User: The target is a GNAT family N-acetyltransferase from the Bacteroidota/Chlorobiota group: MTVRKSTLEDIAQLAVLFDRYRVFYNKESDVENAAIFLSERIESRDSEIFVAEAEDGVLAGFVQLYPLFSSTRMKRLWLLNDLYVDPRYRGKHVSVMLIDRAKQLVKETNAVGLILETTKSNVVGNTLYPRTGFTLDEEHNYYSWGE

The starting minibinder is: NKKEEEELIKKIRKLKRKALVLWVIIKNRGKIDEEMDKKFRKSFRAIGDTDDPEEMYKLLEKLLRELIKFLKKKKK

Backbone model:
Amino acid sequence: MTVRKSTLEDIAQLAVLFDRYRVFYNKESDVENAAIFLSERIESRDSEIFVAEAEDGVLAGFVQLYPLFSSTRMKRLWLLNDLYVDPRYRGKHVSVMLIDRAKQLVKETNAVGLILETTKSNVVGNTLYPRTGFTLDEEHNYYSWGE
Amino acid sequence: NKKEEEELIKKIRKLKRKALVLWVIIKNRGKIDEEMDKKFRKSFRAIGDTDDPEEMYKLLEKLLRELIKFLKKKKK
Repeated sequence: MTVRKSTLEDIAQLAVLFDRYRVFYNKESDVENAAIFLSERIESRDSEIFVAEAEDGVLAGFVQLYPLFSSTRMKRLWLLNDLYVDPRYRGKHVSVMLIDRAKQLVKETNAVGLILETTKSNVVGNTLYPRTGFTLDEEHNYYSWGE
Repeated sequence: NKKEEEELIKKIRKLKRKALVLWVIIKNRGKIDEEMDKKFRKSFRAIGDTDDPEEMYKLLEKLLRELIKFLKKKKK
């Protein structure tokens, strides 16, 4: 199992993984628009995507990170926005390998750290993140506005 | 000129969308051998690695023709 930076070479398999991820969060399946969305991220370089590739070339999972800044610390910050592992590869530490690669990106870019959010009902994520060294933020409110 | 470049970029966007859609269809059907799969993946890699619109358009036209040809052959 190898974790590496994704390129447009991966787009077909990555789009399927991303679509499954979206369906897990109750969105309608749309692999074609998933491919278009991801191709734009890769080509515009406005995210960092890492894939876990099995020995046979099958992608077992991915992590997508969005670049941010910490204004008060005047440094790069990374948002771990998407993390998904194909059910066939679960229980094999793939999510930990992907998280470790995201932590390595923080070091490579001299960033302040990683942040993420997940739903309170995400039992898997809320077990995984503390076990891999994330700390729950109990001091800040999370507000949103939108249509 | 600037107008001609903008038209080329629009053409590139349309070809790229079509190529992405066709490639996803091919992969989801699972009827592609390893050699052809590698060839198409390398073609997308090359398109992703170029910043020159003229070169990108040429690569996309060739790739799109190959994707269409592959789909016609495998429909039967």

Where do they meet?

Advisor: On a mostly helical surface. The binder's first helix covers target Ile11, Ala12, Val31 and Ile36, with Lys16 pairing with target Glu43. Its second helix sets Phe44 against target Leu8, and Arg41 and Arg45 against target Glu9. Every structure and binding outcome here is computed, not measured.

User: I'm tempted to drop binder substitution Val24→Ala from the panel. Would I miss a better binder?

Advisor: No, predicted binding declines. Val24 rests against target Val31, and the smaller alanine may leave a gap, though the mutant's placement is too uncertain to tell.

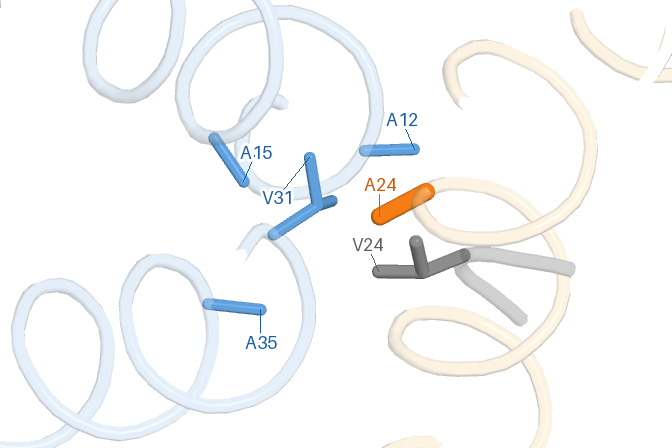
Val24→Ala near target Ala12, Ala15, Val31 and Ala35, with the old side chain gray, the new orange and target residues blue. Each close-up shows one of several predicted models, with close polar atoms joined by dashes; some don't hold up in repeat predictions, and the text doesn't count them.

User: Predict which way Lys27→Tyr shifts affinity.

Advisor: Sharply upward in the model, making this the current lead. Lysine touches target Ala12, while tyrosine also covers Gln13 and Val16. Its broad ring probably suits this largely nonpolar patch.

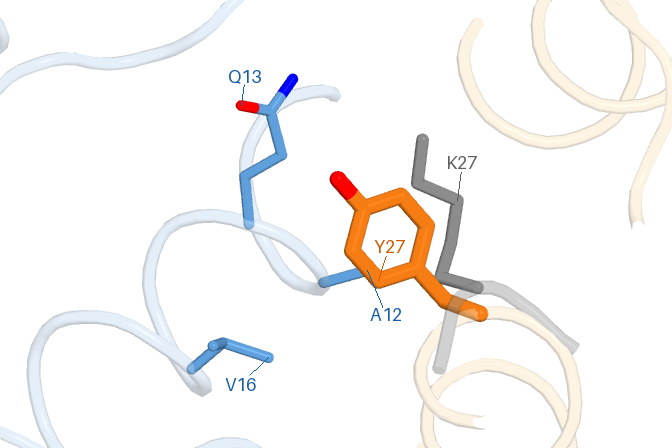
Lys27→Tyr beside target Ala12, Gln13 and Val16.

User: True or false: with Lys16→Tyr, Tyr27→Gln and Arg41→His, the binder no longer matches the current lead.

Advisor: True, predicted binding is far weaker. The mutant gives up the ring at 27 and the charges pairing with target Glu43 and Glu9. No reliable pose emerges, and their effects cannot be separated.

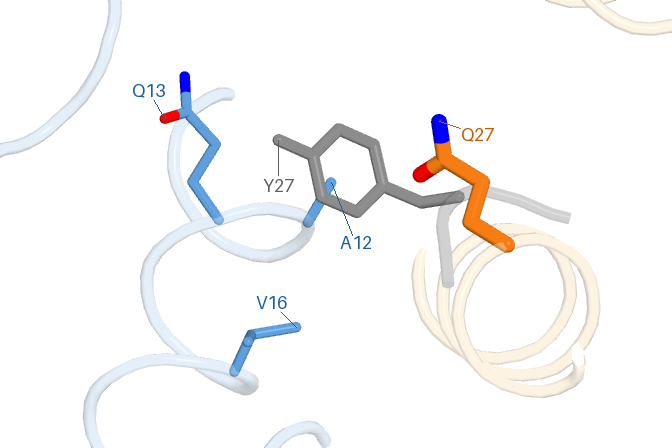
Tyr27→Gln beside target Ala12, Gln13 and Val16.

User: Is the effect of Lys16→Arg positive, negative or null?

Advisor: Negative, by prediction. Both side chains lie against target Glu43 and form a salt bridge with it, so the contacts don't explain the decline.

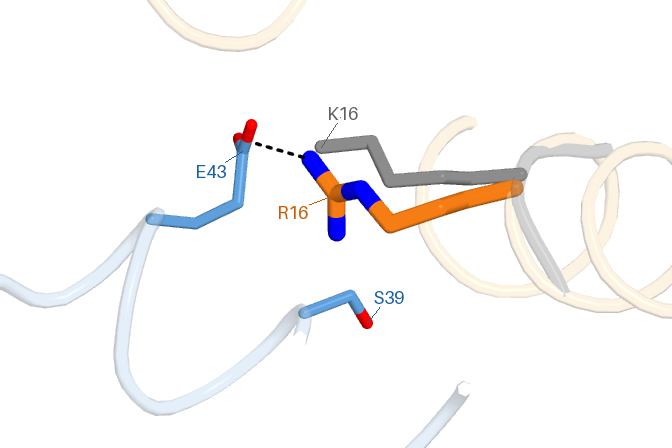
Lys16→Arg near target Ser39 and Glu43.

User: Would skipping Val24→Ala with Asn28→Gly cost me a better binder?

Advisor: No, modelled binding falls steeply. Ala24 only grazes target Val31 and its neighbors, the binder shifts, and Lys16 loses target Glu43. Glycine may also weaken the helix.

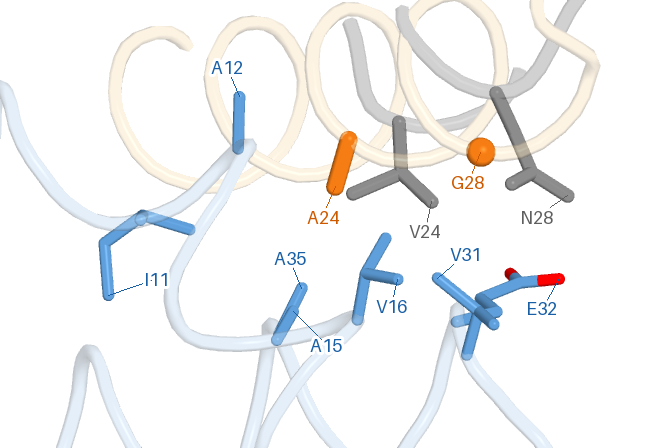
Val24→Ala and Asn28→Gly near target Ala12, Val16 and Val31.

User: Which way does Val24→Ala with Arg65→Lys move affinity?

Advisor: Downward, the model suggests. Ala24 again makes only glancing contact, and binder Lys16 and Leu20 lose target Glu43 and Ile36, respectively. Position 65 has no lasting target contact with either residue.

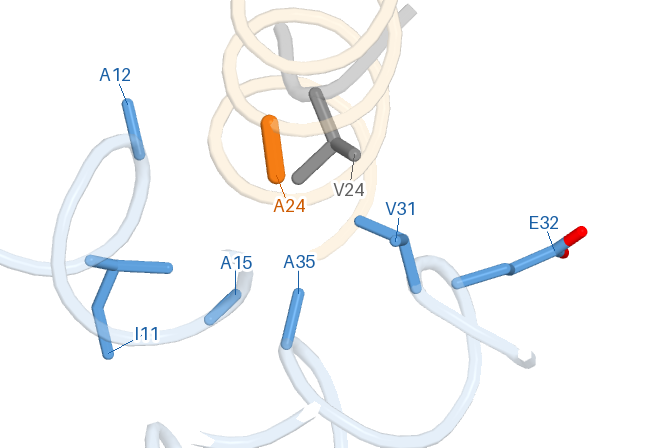
Val24→Ala near target Ile11, Ala15 and Val31.

User: True or false: Ile12→Val with Phe44→His falls short of the current lead.

Advisor: True, by a wide predicted margin, with no dependable pose. Binder Ile12 lies outside the interface, whereas Phe44 nestles against target Leu8 and Ile11. Polar histidine plausibly suits them poorly, though it isn't tested alone.

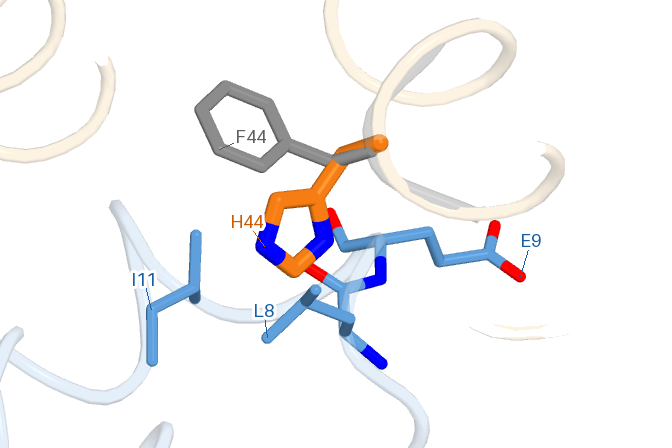
Phe44→His, overlaid on the earlier design's pose, near target Leu8, Glu9 and Ile11.

User: Is Arg45→Gln positive, negative or null?

Advisor: Negative for computed affinity. Neutral glutamine still touches target Glu9 but loses arginine's salt bridge to it, along with contact to Thr7. The charge probably matters.

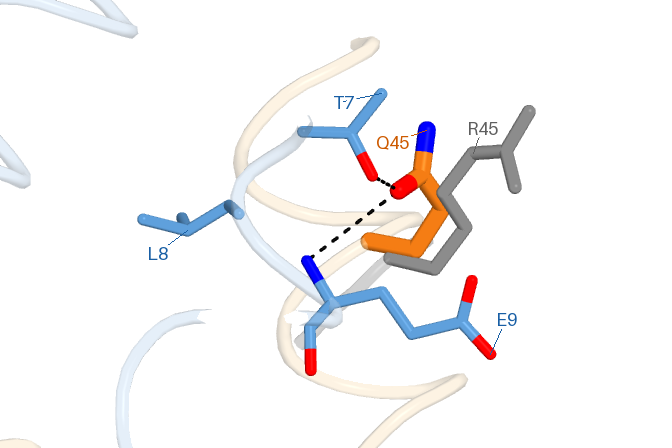
Arg45→Gln beside target Thr7, Leu8 and Glu9.

User: Suppose I drop the mutant combining Ile12→Val, Val24→Ala and Glu34→Ile. Would I miss a better binder?

Advisor: Yes, keep it; it is predicted to bind better and becomes the current lead. Unlike Glu34, Ile34 reaches the target, at loop residues Gly57 and Val58. The pose shifts, bringing binder Trp23 onto target Glu9 and Asn28 onto target Val16. Ala24 makes only light contact, and Val12 stays clear. The nonpolar loop contact may help, but no substitution earns the credit alone.

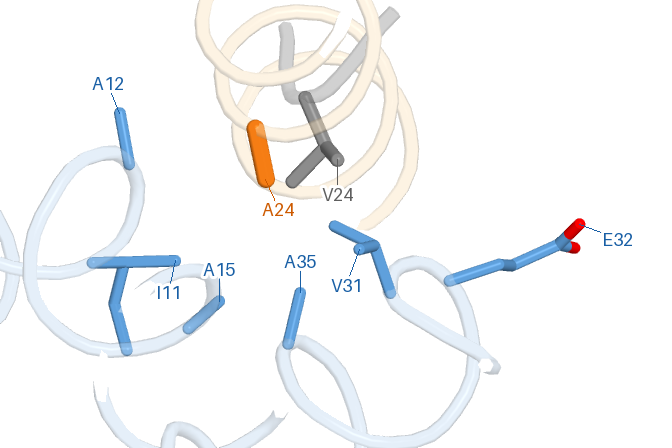
Val24→Ala near target Ala12, Val31 and Ala35.

User: Predict the direction for Lys16→Ser with Arg45→Phe.

Advisor: Steeply downward in predicted affinity, with no trustworthy pose. Lys16 only brushes target Leu8 and Glu43, but Arg45 pairs with target Glu9. Removing two positive charges near acidic residues is a plausible cause.

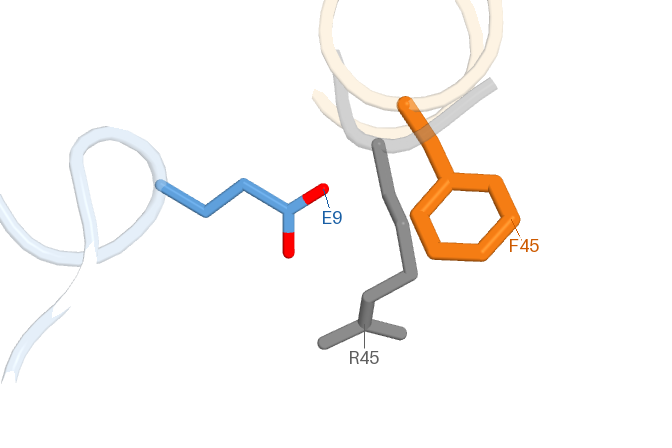
Arg45→Phe beside target Glu9.

User: True or false: Lys16→Phe, Ile25→Leu and Asp37→Glu together weaken binding.

Advisor: True, greatly so in the model. Phe16 gains packing against target Leu8 and Leu25 against target Glu32, but Glu37 loses aspartate's hydrogen bond to target Gln13. Binder Arg17 and Val21 also leave target Ile36. The losses apparently outweigh the gains.

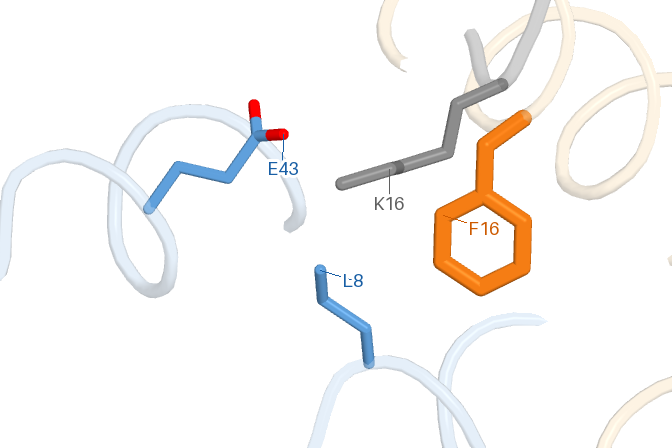
Lys16→Phe near target Leu8 and Glu43.

User: Is Ile25→Lys positive, negative or null?

Advisor: The predicted effect is negative. Isoleucine skims target Val31, while lysine forms a salt bridge with target Glu32. Exposed ion pairs often contribute little, but the contacts leave this decline unexplained.

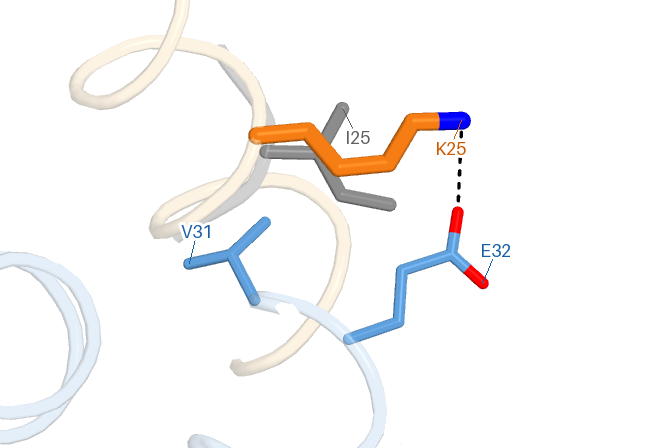
Ile25→Lys beside target Val31 and Glu32.

User: If I leave out Asp37→Val, do I miss a better binder?

Advisor: No, expected binding drops sharply. Valine cannot keep the hydrogen bond to target Gln13, and binder Ile34 and Lys38 lose target Val58 and Asp56, respectively. Since glutamate also misses Gln13, aspartate's length may matter as well as its polarity.

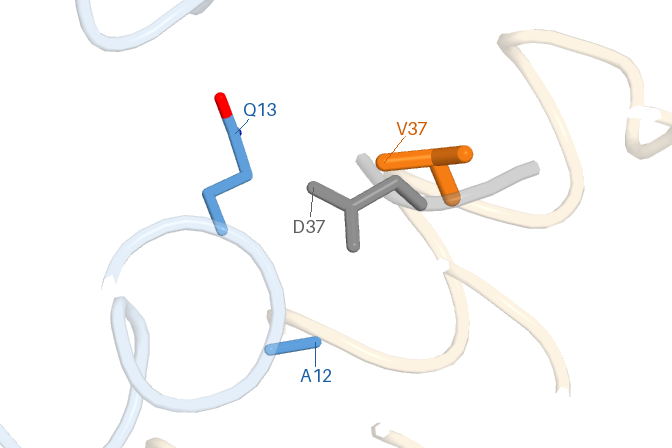
Asp37→Val near target Ala12 and Gln13.

User: Which way does Ile25→Leu with Arg41→Val shift affinity?

Advisor: Far downward, by prediction. Arg41 forms salt bridges with target Asp10 and Glu53, despite the like charge of target Arg4 nearby. Valine keeps only the packing against target Glu9, and binder Asp37 loses its hydrogen bond. Leu25 makes no stable contact. The lost bridges are the likelier cause, though not isolated.

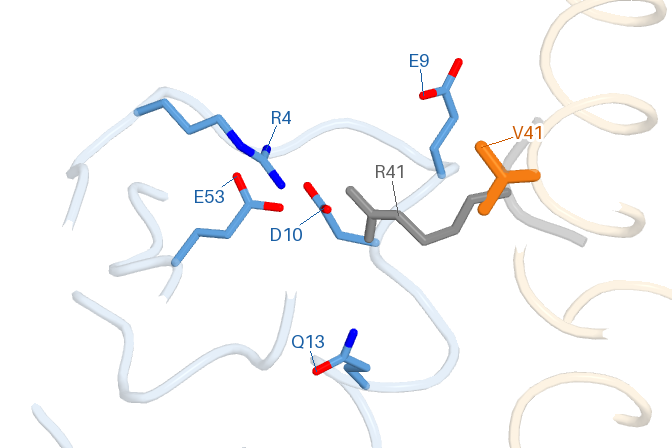
Arg41→Val among target Arg4, Glu9, Asp10 and Glu53.

User: True or false: with Lys16→Arg and Leu71→Glu, the binder trails the current lead.

Advisor: False; it is predicted to bind better and becomes the current lead. Where lysine only grazes them, Arg16 rests on target Leu8 and bridges to Glu43. Position 71, in the third helix, stays off the target. Lys16→Arg alone fares worse in an earlier lead, so the shifted pose or Glu71 may make the difference.

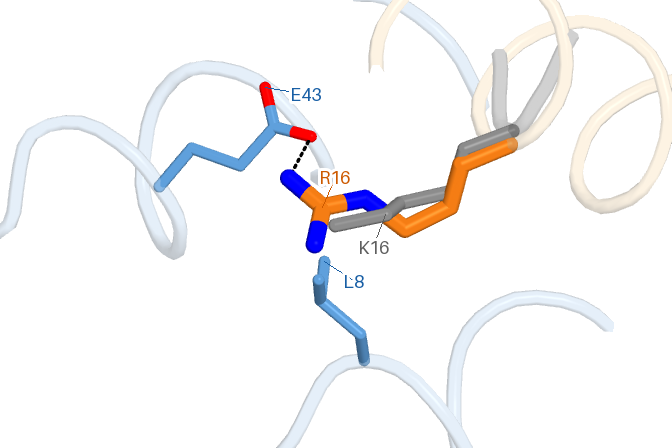
Lys16→Arg beside target Leu8 and Glu43.

User: Is Arg17→Leu positive, negative or null?

Advisor: Roughly null in the model, so the current lead stays. Leucine keeps contact with target Ile36 but gives up Ser39 and the salt bridges to Glu40 and Glu43. Those bridges seem dispensable here.

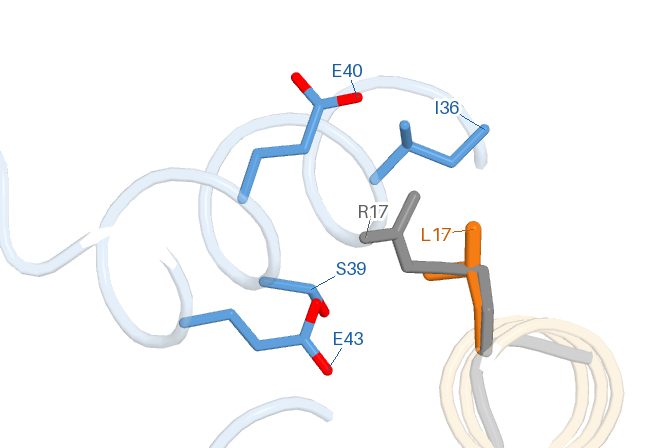
Arg17→Leu near target Ile36, Ser39, Glu40 and Glu43.

User: I'm tempted to drop Leu67→Val. Would I miss a better binder?

Advisor: No, predicted binding declines. Neither residue contacts the target, yet binder Arg17 loses target Ile36 and Trp23 loses target Glu9, while other contacts form. Valine, smaller and less suited to helices, may disturb the binder's own packing.

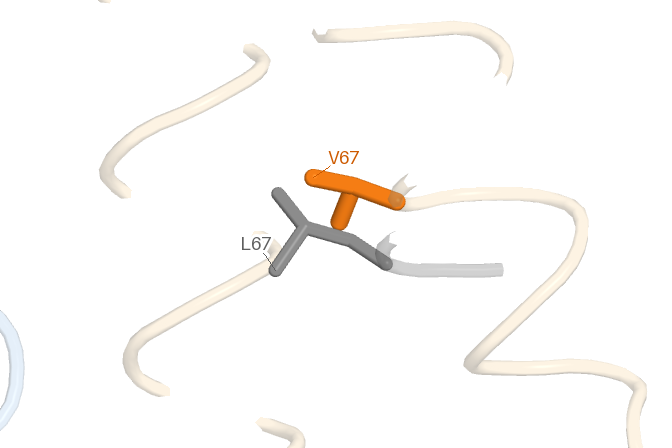
Leu67→Val, with no target residue close enough to draw.

User: Which design is best overall?

Advisor: The one carrying Ile12→Val, Lys16→Arg, Val24→Ala, Lys27→Tyr, Glu34→Ile and Leu71→Glu. It has a confidently modelled interface and is predicted to bind far better than the start: NKKEEEELIKKVRKLRRKALVLWAIIYNRGKIDIEMDKKFRKSFRAIGDTDDPEEMYKLLEKLLRELIKFEKKKKK

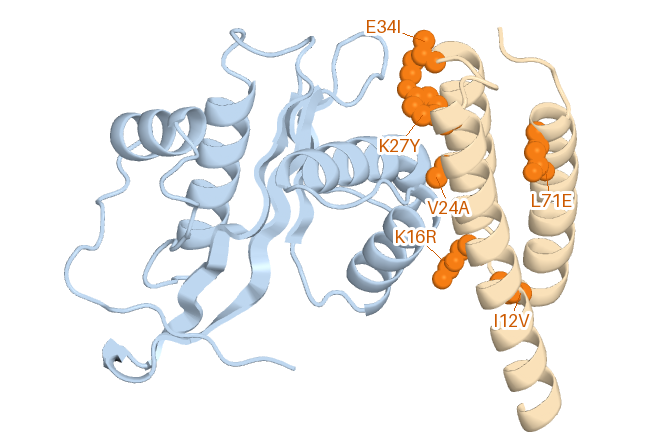
The final complex, target pale blue and binder pale orange, with side chains that differ from the start as orange spheres.

User: What does this target want from a binder?

Advisor: The predictions most clearly favor tyrosine at binder position 27, over target Ala12 and Gln13, aspartate at 37 for Gln13, and arginine at 45 for Glu9. Mutants with several substitutions also suggest keeping Arg41 for target Asp10 and Glu53, Phe44 for target Leu8, and Ile34 for the Gly57–Val58 loop. Binder Leu20, Val21 and Trp23 supply further packing, though they are never varied.

Arg16 and Ala24 are favored only in combination, and position 17 tolerates leucine. The predictions argue against neutralizing 41 or 45, replacing Asp37, putting lysine at 25 just for a salt bridge, or shrinking Leu67 away from the interface.